Q: The target is the head-tail adaptor protein of Streptomyces albidoflavus.

Target sequence: MLADRVAILRAPFVTDRYGNETTVRDWDAAVSRPVRGVSVQPAVQSEGDGERQVLTTGWRLICRGRLDIEPGDRVIHNSDTYEVKGKAARWSLHGRPHNTVAALERVDG

Starting minibinder: SDEEDKTRLVAALREIRDRGSPEWREEMREALREAGFPGLTDRELDEFKDLIALVPLEEFWQMLKEAQ

Computed backbone of the complex, before any changes:
């Protein structure tokens, strides 16, 4: 059921005094957008290999259609903050895209 | 029936995922064809492989049915 609402935050990289982008994100300048029609859920893998992993992060986001979500974005759900880990999985059927699934890792409380 | 197709597909995908054969694409293509989803490209199969690593197989079935 895709009934959750989240905020997706994307922060620009800090620019040094020479105008070069650093690897540090400026979260004070982050752009926040609300997204609904998603599901944020624990990412329990198969029980056959559960000792090896929750796949990447322990959580995942699922939504219909294409969602503009990228590695390093943050997802706010019910006052919890998550970081998007890795490239989202997007799938197509006969050339038509359908769902976006992103691995999430809970960050700071 | 949809229930027979679902059961067959979920079982086949679980086996393909667990076995990890180098022929997994062709195995997956055939399983999906038998379940009513023919004509998948290699790219779509790669996408499905990544997707079923993130979602339960019964949920994947539901996604396919809703996409038809």

A: All the structures and outcomes here are model predictions, untested by experiment.

Q: Binder Glu44 lies against target Ser92, Leu93 and His94 and hydrogen-bonds to the backbone of His94 and Gly95. Binder Met63 touches target Trp91 and Asn99. Can I order Glu44→Ile + Met63→Gln without worrying about losing binding?

A: No, predicted binding drops sharply, and no reliable pose emerges. Isoleucine cannot make those side-chain hydrogen bonds, and glutamine is a more polar neighbor for tryptophan, so either could be responsible. The starting design remains the parent sequence.

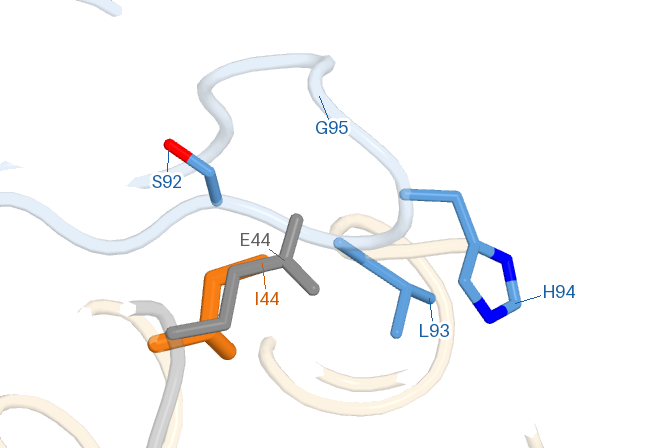
Glu44→Ile overlaid on the earlier pose, with the old side chain gray, the new one orange, and target Ser92, Leu93, His94 and Gly95 blue. The close-ups each come from a single predicted structure, whose polar contacts are dashed; only those that persist from model to model count as bonds in the text.

Q: How would Glu34→Gln + Lys49→Arg change the interaction with the target?

A: Neither original residue, in helices 2 and 3 respectively, has a lasting target contact. The pair is predicted to strengthen the interaction and joins the parent sequence. The replacements make no lasting contact either, and binder Arg43 now sits near the similarly positive target Arg66, so the contacts don't explain the gain.

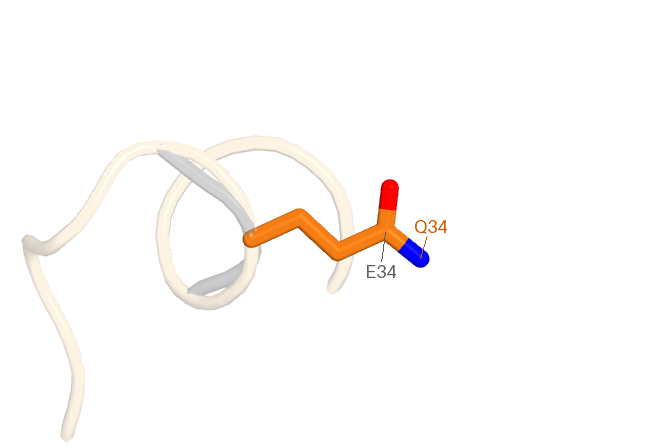
Glu34→Gln, with the old binder overlaid on the new pose and no target residue close enough to draw.

Q: In helix 3, binder Glu47 forms a salt bridge with target Arg66, touches Arg90 and Trp91, and hydrogen-bonds to Ser92. Binder Leu51 rests on target Ala89, Trp91 and Val101. If we make Glu47→Pro + Leu51→Ala, do we lose affinity?

A: Yes, predicted affinity falls steeply, and the binder cannot be placed with confidence. Proline removes the polar side chain and may distort the helix, while alanine probably leaves a hydrophobic patch poorly covered.

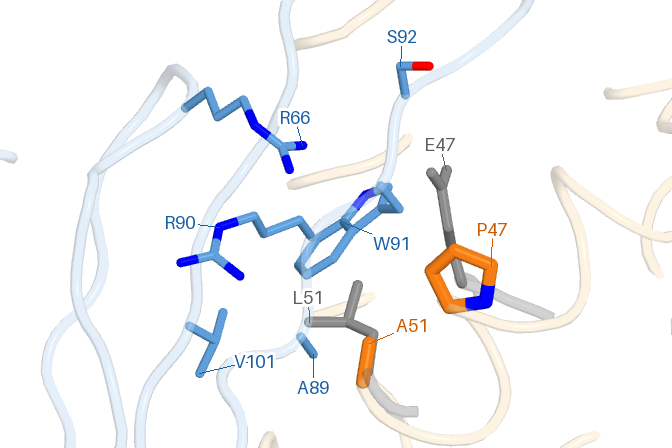
Glu47→Pro + Leu51→Ala beside target Arg66, Ala89, Arg90, Trp91, Ser92 and Val101.

Q: What happens to binding when the binder carries Phe48→Asp + Leu57→Val?

A: Binder Phe48, in helix 3, leans on target Trp91, while binder Leu57, in helix 4, has no consistent partner. Predicted binding deteriorates greatly, leaving no dependable pose. A charge replacing an aromatic ring beside tryptophan is a plausible cause, though this step doesn't isolate it.

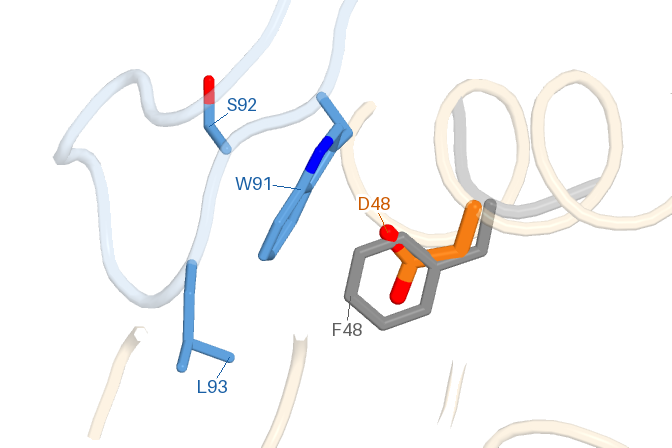
Phe48→Asp overlaid on the earlier pose, near target Trp91, Ser92 and Leu93.

Q: What does Pro38→Tyr + Glu58→Arg do to the strength of the complex?

A: The binder's loop residue Pro38 makes a backbone hydrogen bond to target His94, and its Glu58 has no stable contact. The pair greatly weakens the modelled complex. Tyr38 keeps the bond, and Arg58 grazes target Glu47. Binder Leu40, Glu44 and Pro56 gain contacts with target Leu93, Trp91 and Arg60 respectively, but binder Met63 comes off Trp91. That loss may matter, though these mixed changes give no clear explanation.

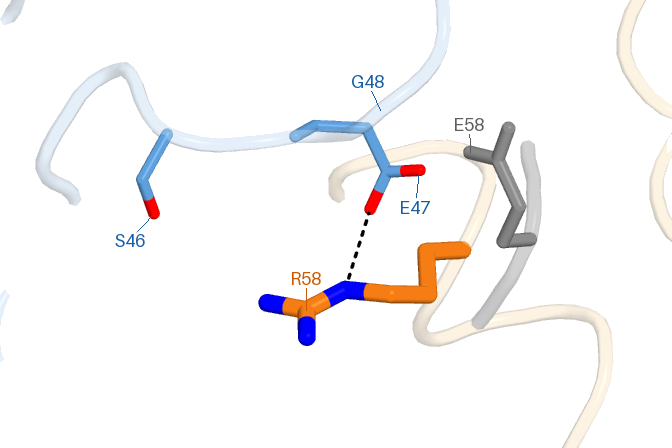
Glu58→Arg near target Ser46, Glu47 and Gly48.

Q: Binder Glu44 still hydrogen-bonds to the target backbone at His94 and Gly95, and binder Glu58 has no regular partner. Can I order Glu44→His + Glu58→Lys without risking binding?

A: No, binding is expected to drop heavily, and the placement becomes uncertain. Histidine probably cannot match a carboxylate at accepting hydrogen bonds from that loop, although the charge reversal at binder position 58 may contribute.

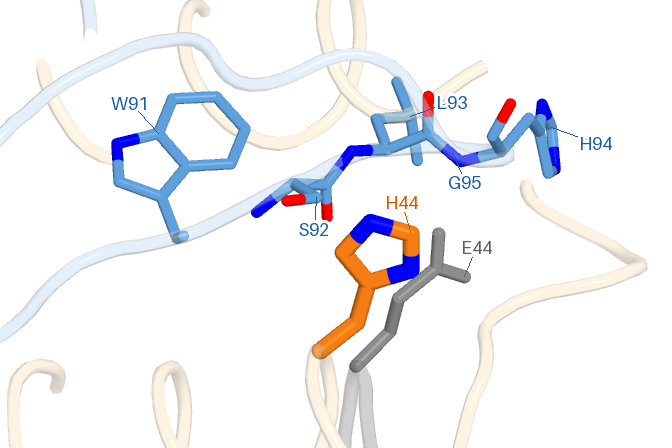
Glu44→His overlaid on the earlier pose, beside target Trp91 through Gly95.

Q: How would Glu44→Leu + Pro56→Ala change the interaction?

A: Binder Glu44 holds that same loop, and binder Pro56 touches target Val44. The predicted interaction is much weaker, with no trustworthy pose. Isoleucine, histidine and leucine all remove the carboxylate, which suggests it matters, though each comes with a second mutation.

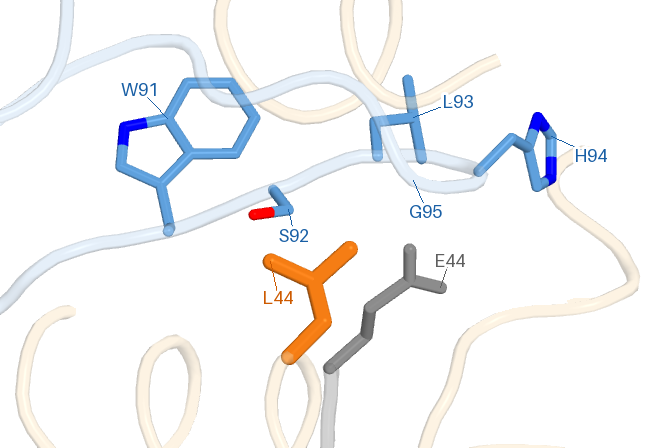
Glu44→Leu overlaid on the earlier pose, beside target Trp91 through Gly95.

Q: The binder's loop residue Leu40 brushes target Leu93 and His94, and its Glu59, in helix 4, forms a salt bridge with target Arg60. If we make Leu40→Ile + Glu59→Met, do we lose affinity?

A: No, we gain predicted affinity, and both mutations enter the parent sequence. Ile40 keeps the light contacts, Met59 lies against Arg60, and binder Arg14 gains a salt bridge with target Glu51. Methionine may suit the hydrocarbon stretch of arginine, but the new bridge or the altered loop could also account for the gain.

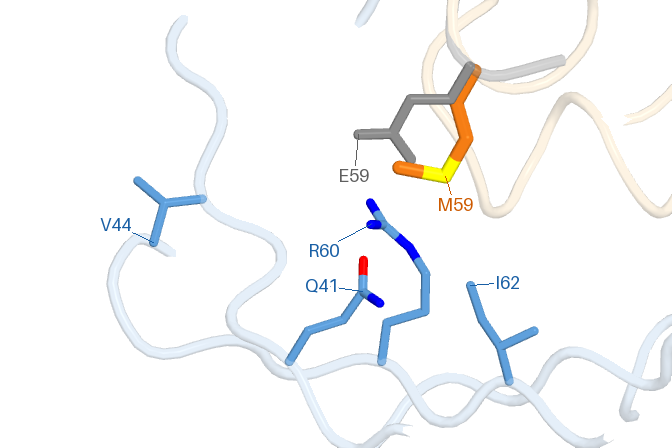
Glu59→Met among target Gln41, Val44, Arg60 and Ile62.

Q: What happens to binding when the binder carries Glu47→Gln + Met59→Glu?

A: Binder Glu47 touches target Arg90 and Trp91 and hydrogen-bonds to Ser92, while binder Met59 rests on target Arg60. Computed binding deteriorates sharply. Yet Gln47 keeps those contacts and adds a hydrogen bond to the Arg90 backbone, Glu59 regains its salt bridge, and binder Arg14 pairs with target Glu47. The contacts don't account for the drop, although losing negative charge near target Arg66 and Arg90 might.

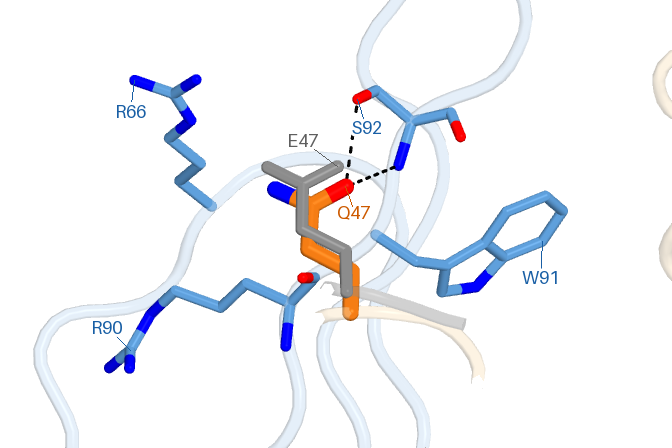
Glu47→Gln beside target Arg66, Arg90, Trp91 and Ser92.

Q: What does Arg17→His + Leu64→Met do to the strength of the complex?

A: Binder Arg17, in helix 1, contacts target Glu51, and binder Leu64, in helix 4, skims target Trp91 and Leu93. The complex is predicted to be far weaker, with no well-defined arrangement. Shorter, mostly neutral histidine may suit Glu51 less well, or methionine may unsettle the packing of helix 4.

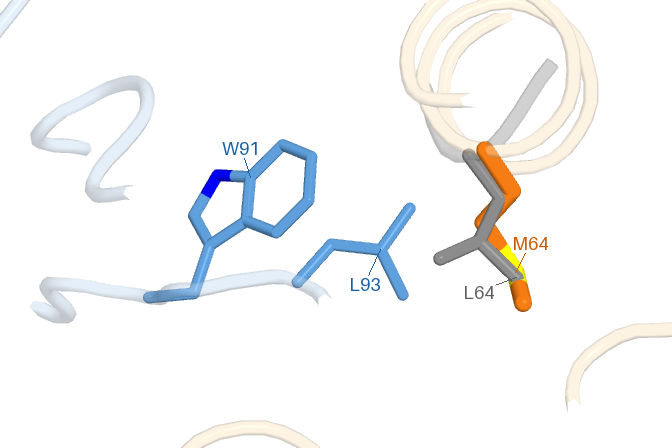
Leu64→Met overlaid on the earlier pose, near target Trp91 and Leu93.

Q: Binder Leu54, in helix 3, sits on target Ala89 and Val101 and makes a backbone hydrogen bond to target Arg60, which binder Met59 also touches. Can I order Leu54→Met + Met59→Glu without worrying about binding?

A: No, predicted binding drops. Met54 keeps its contacts and also reaches target Ala102 and Ala103. Glu59 pairs with Arg60 again, but binder Arg14 loses its bridge to target Glu51. Both steps restoring Glu59 fare worse, hinting that methionine is preferable there without proving it.

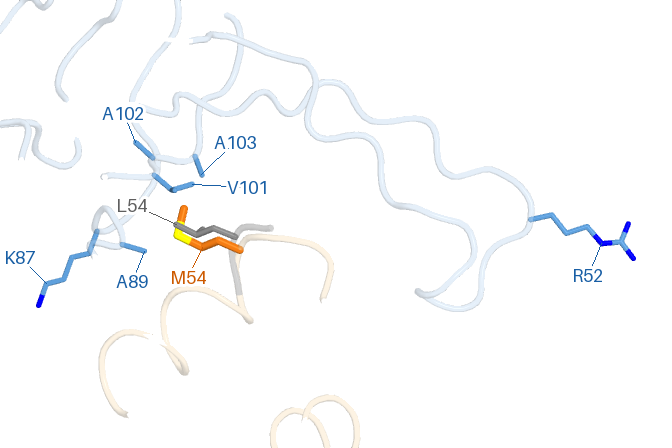
Leu54→Met near target Lys87, Ala89, Val101, Ala102 and Ala103.

Q: How would Phe37→Leu + Ala53→Phe change the interaction?

A: The binder's loop residue Phe37 rests against target Leu93, and its Ala53, in helix 3, has no persistent contact. The modelled interaction weakens greatly. Leu37 still meets Leu93 and Phe53 finds no partner, but the pose shifts. Binder Arg14 loses its bridge to target Glu51, and binder Glu47 leaves target Arg90. Either change in side-chain size might cause that movement.

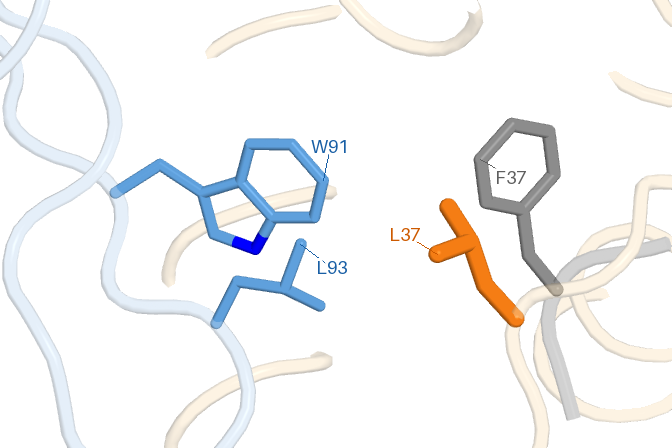
Phe37→Leu near target Trp91 and Leu93, with the old binder overlaid on the new pose.

Q: Binder Ile40 only grazes target Leu93 and His94, and binder Glu58 has no lasting contact. If we make Ile40→Trp + Glu58→Tyr, do we lose affinity?

A: Yes, expected affinity falls a long way, and no convincing pose remains. Tryptophan may be too bulky for the binder's loop. However, the earlier pairs replacing Glu58 also fare badly, so losing that charge could matter too.

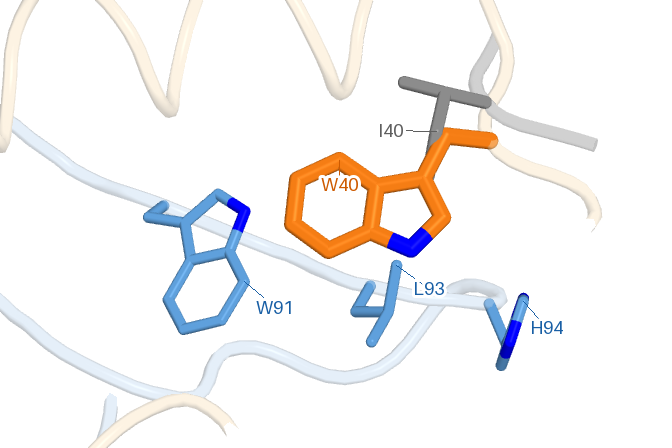
Ile40→Trp near target Trp91, Leu93 and His94.

Q: What happens to binding when the binder carries Ile40→Asn + Pro56→Gln?

A: Binder Ile40 has those same faint contacts, and binder Pro56 now just reaches target Arg60. Binding is predicted to deteriorate. Asn40 still brushes target Leu93 and His94, and Gln56 meets target Val44. However, binder Phe37 comes off Leu93, and the bridge from binder Arg14 to target Glu51 disappears. A hydrophobic residue at position 40 may help hold Phe37 in place, and proline's rigidity may also count.

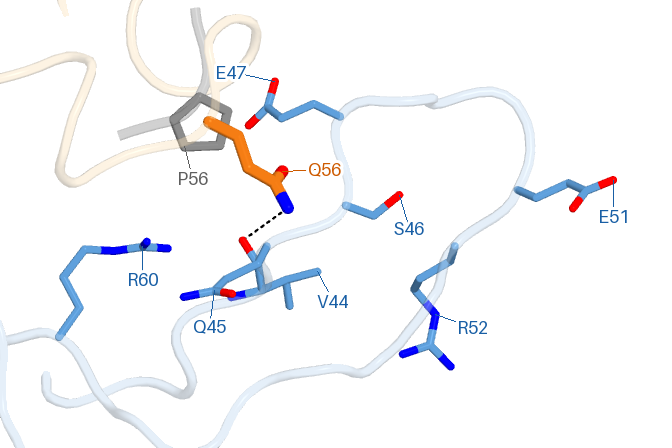
Pro56→Gln near target Val44, Glu47, Glu51 and Arg60.

Q: What does Leu57→Met + Leu64→Ile do to the strength of the complex?

A: These helix 4 leucines make only glancing contact, Leu57 with target Glu51 and Leu64 with target Trp91 and Leu93. The predicted complex weakens severely and its geometry is uncertain. Such light contacts hardly explain that, so the leucines may instead support the binder's own fold.

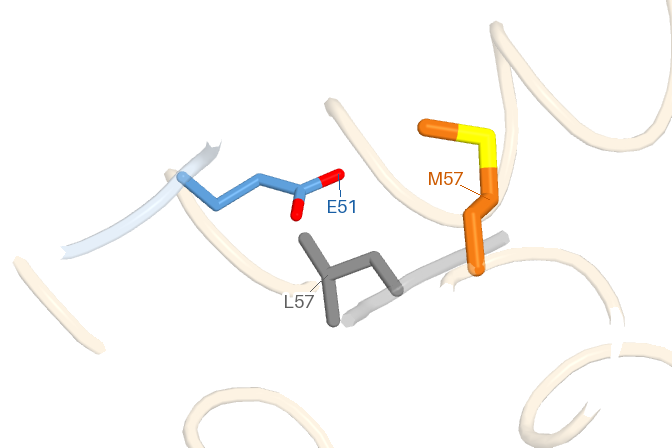
Leu57→Met overlaid on the earlier pose, near target Glu51.

Q: Binder Phe37 leans on target Leu93, while binder Ile52, in helix 3, has no regular target contact. Can I order Phe37→Ser + Ile52→Arg without losing binding?

A: No, computed binding drops steeply, with no reliable placement. Serine gives up the hydrophobic surface that meets Leu93, and arginine may disturb packing within the binder.

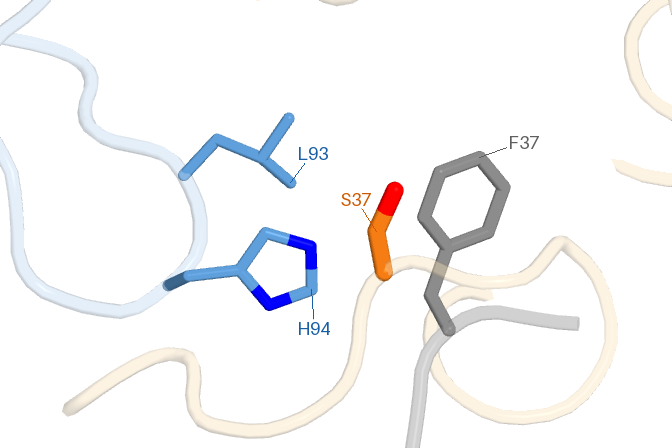
Phe37→Ser beside target Leu93 and His94.

Q: How would Pro56→Arg + Ala67→Leu change the interaction?

A: Binder Pro56 skims target Arg60, and binder Ala67, in helix 4, nestles against target Trp91 and His98. The interaction is predicted to weaken greatly, leaving the pose unresolved. Leucine may crowd a space that fits alanine, while arginine could loosen the backbone or repel Arg60.

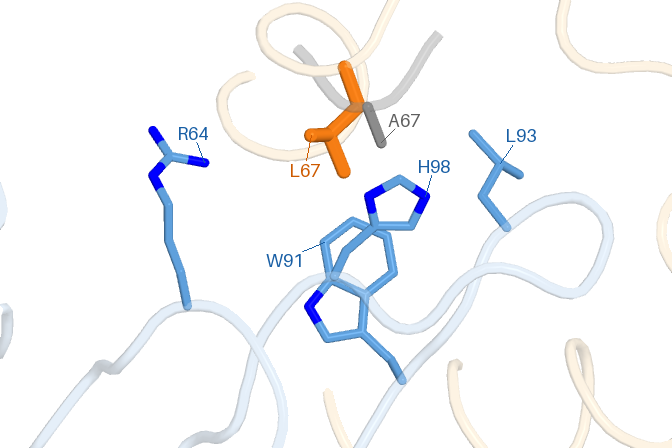
Ala67→Leu near target Arg64, Trp91, Leu93 and His98.

Q: Which design comes out best overall?

A: The parent sequence carrying Glu34→Gln + Leu40→Ile + Lys49→Arg + Glu59→Met. It has a confidently modelled interface and is predicted to bind far better than the start.

Final sequence: SDEEDKTRLVAALREIRDRGSPEWREEMREALRQAGFPGITDRELDEFRDLIALVPLEMFWQMLKEAQ

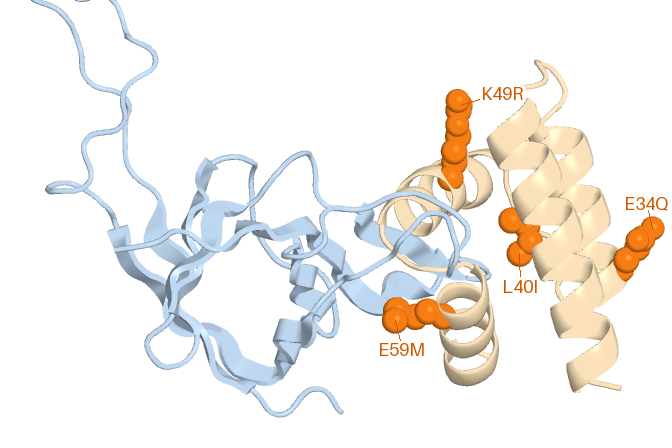
The whole final complex, with the target pale blue, the binder pale orange and side chains that differ from the start as orange spheres.

Q: What does this target want from a binder?

A: The predictions favor hydrophobic cover for the target's strands. Binder Phe48, Leu51, Met63 and a small Ala67 surround target Trp91, binder Leu51 and Leu54 cover target Ala89 and Val101, and the binder's aromatic Phe37 meets target Leu93.

Beside that patch they favor glutamates, with binder Glu44 hydrogen-bonding to the target backbone at His94 and Gly95, and binder Glu47 to target Ser92. The best design also sets its Met59 against target Arg60, and its Arg14 and Arg17 against target Glu51.

Because the mutations come in pairs, individual preferences remain inferences. Still, the predictions argue against removing either glutamate, shrinking the large hydrophobic side chains or making them polar, and adding bulk at binder positions 40 and 67. Binder Pro56, Leu57, Glu58 and Leu64 also seem best kept, despite having little contact with the target.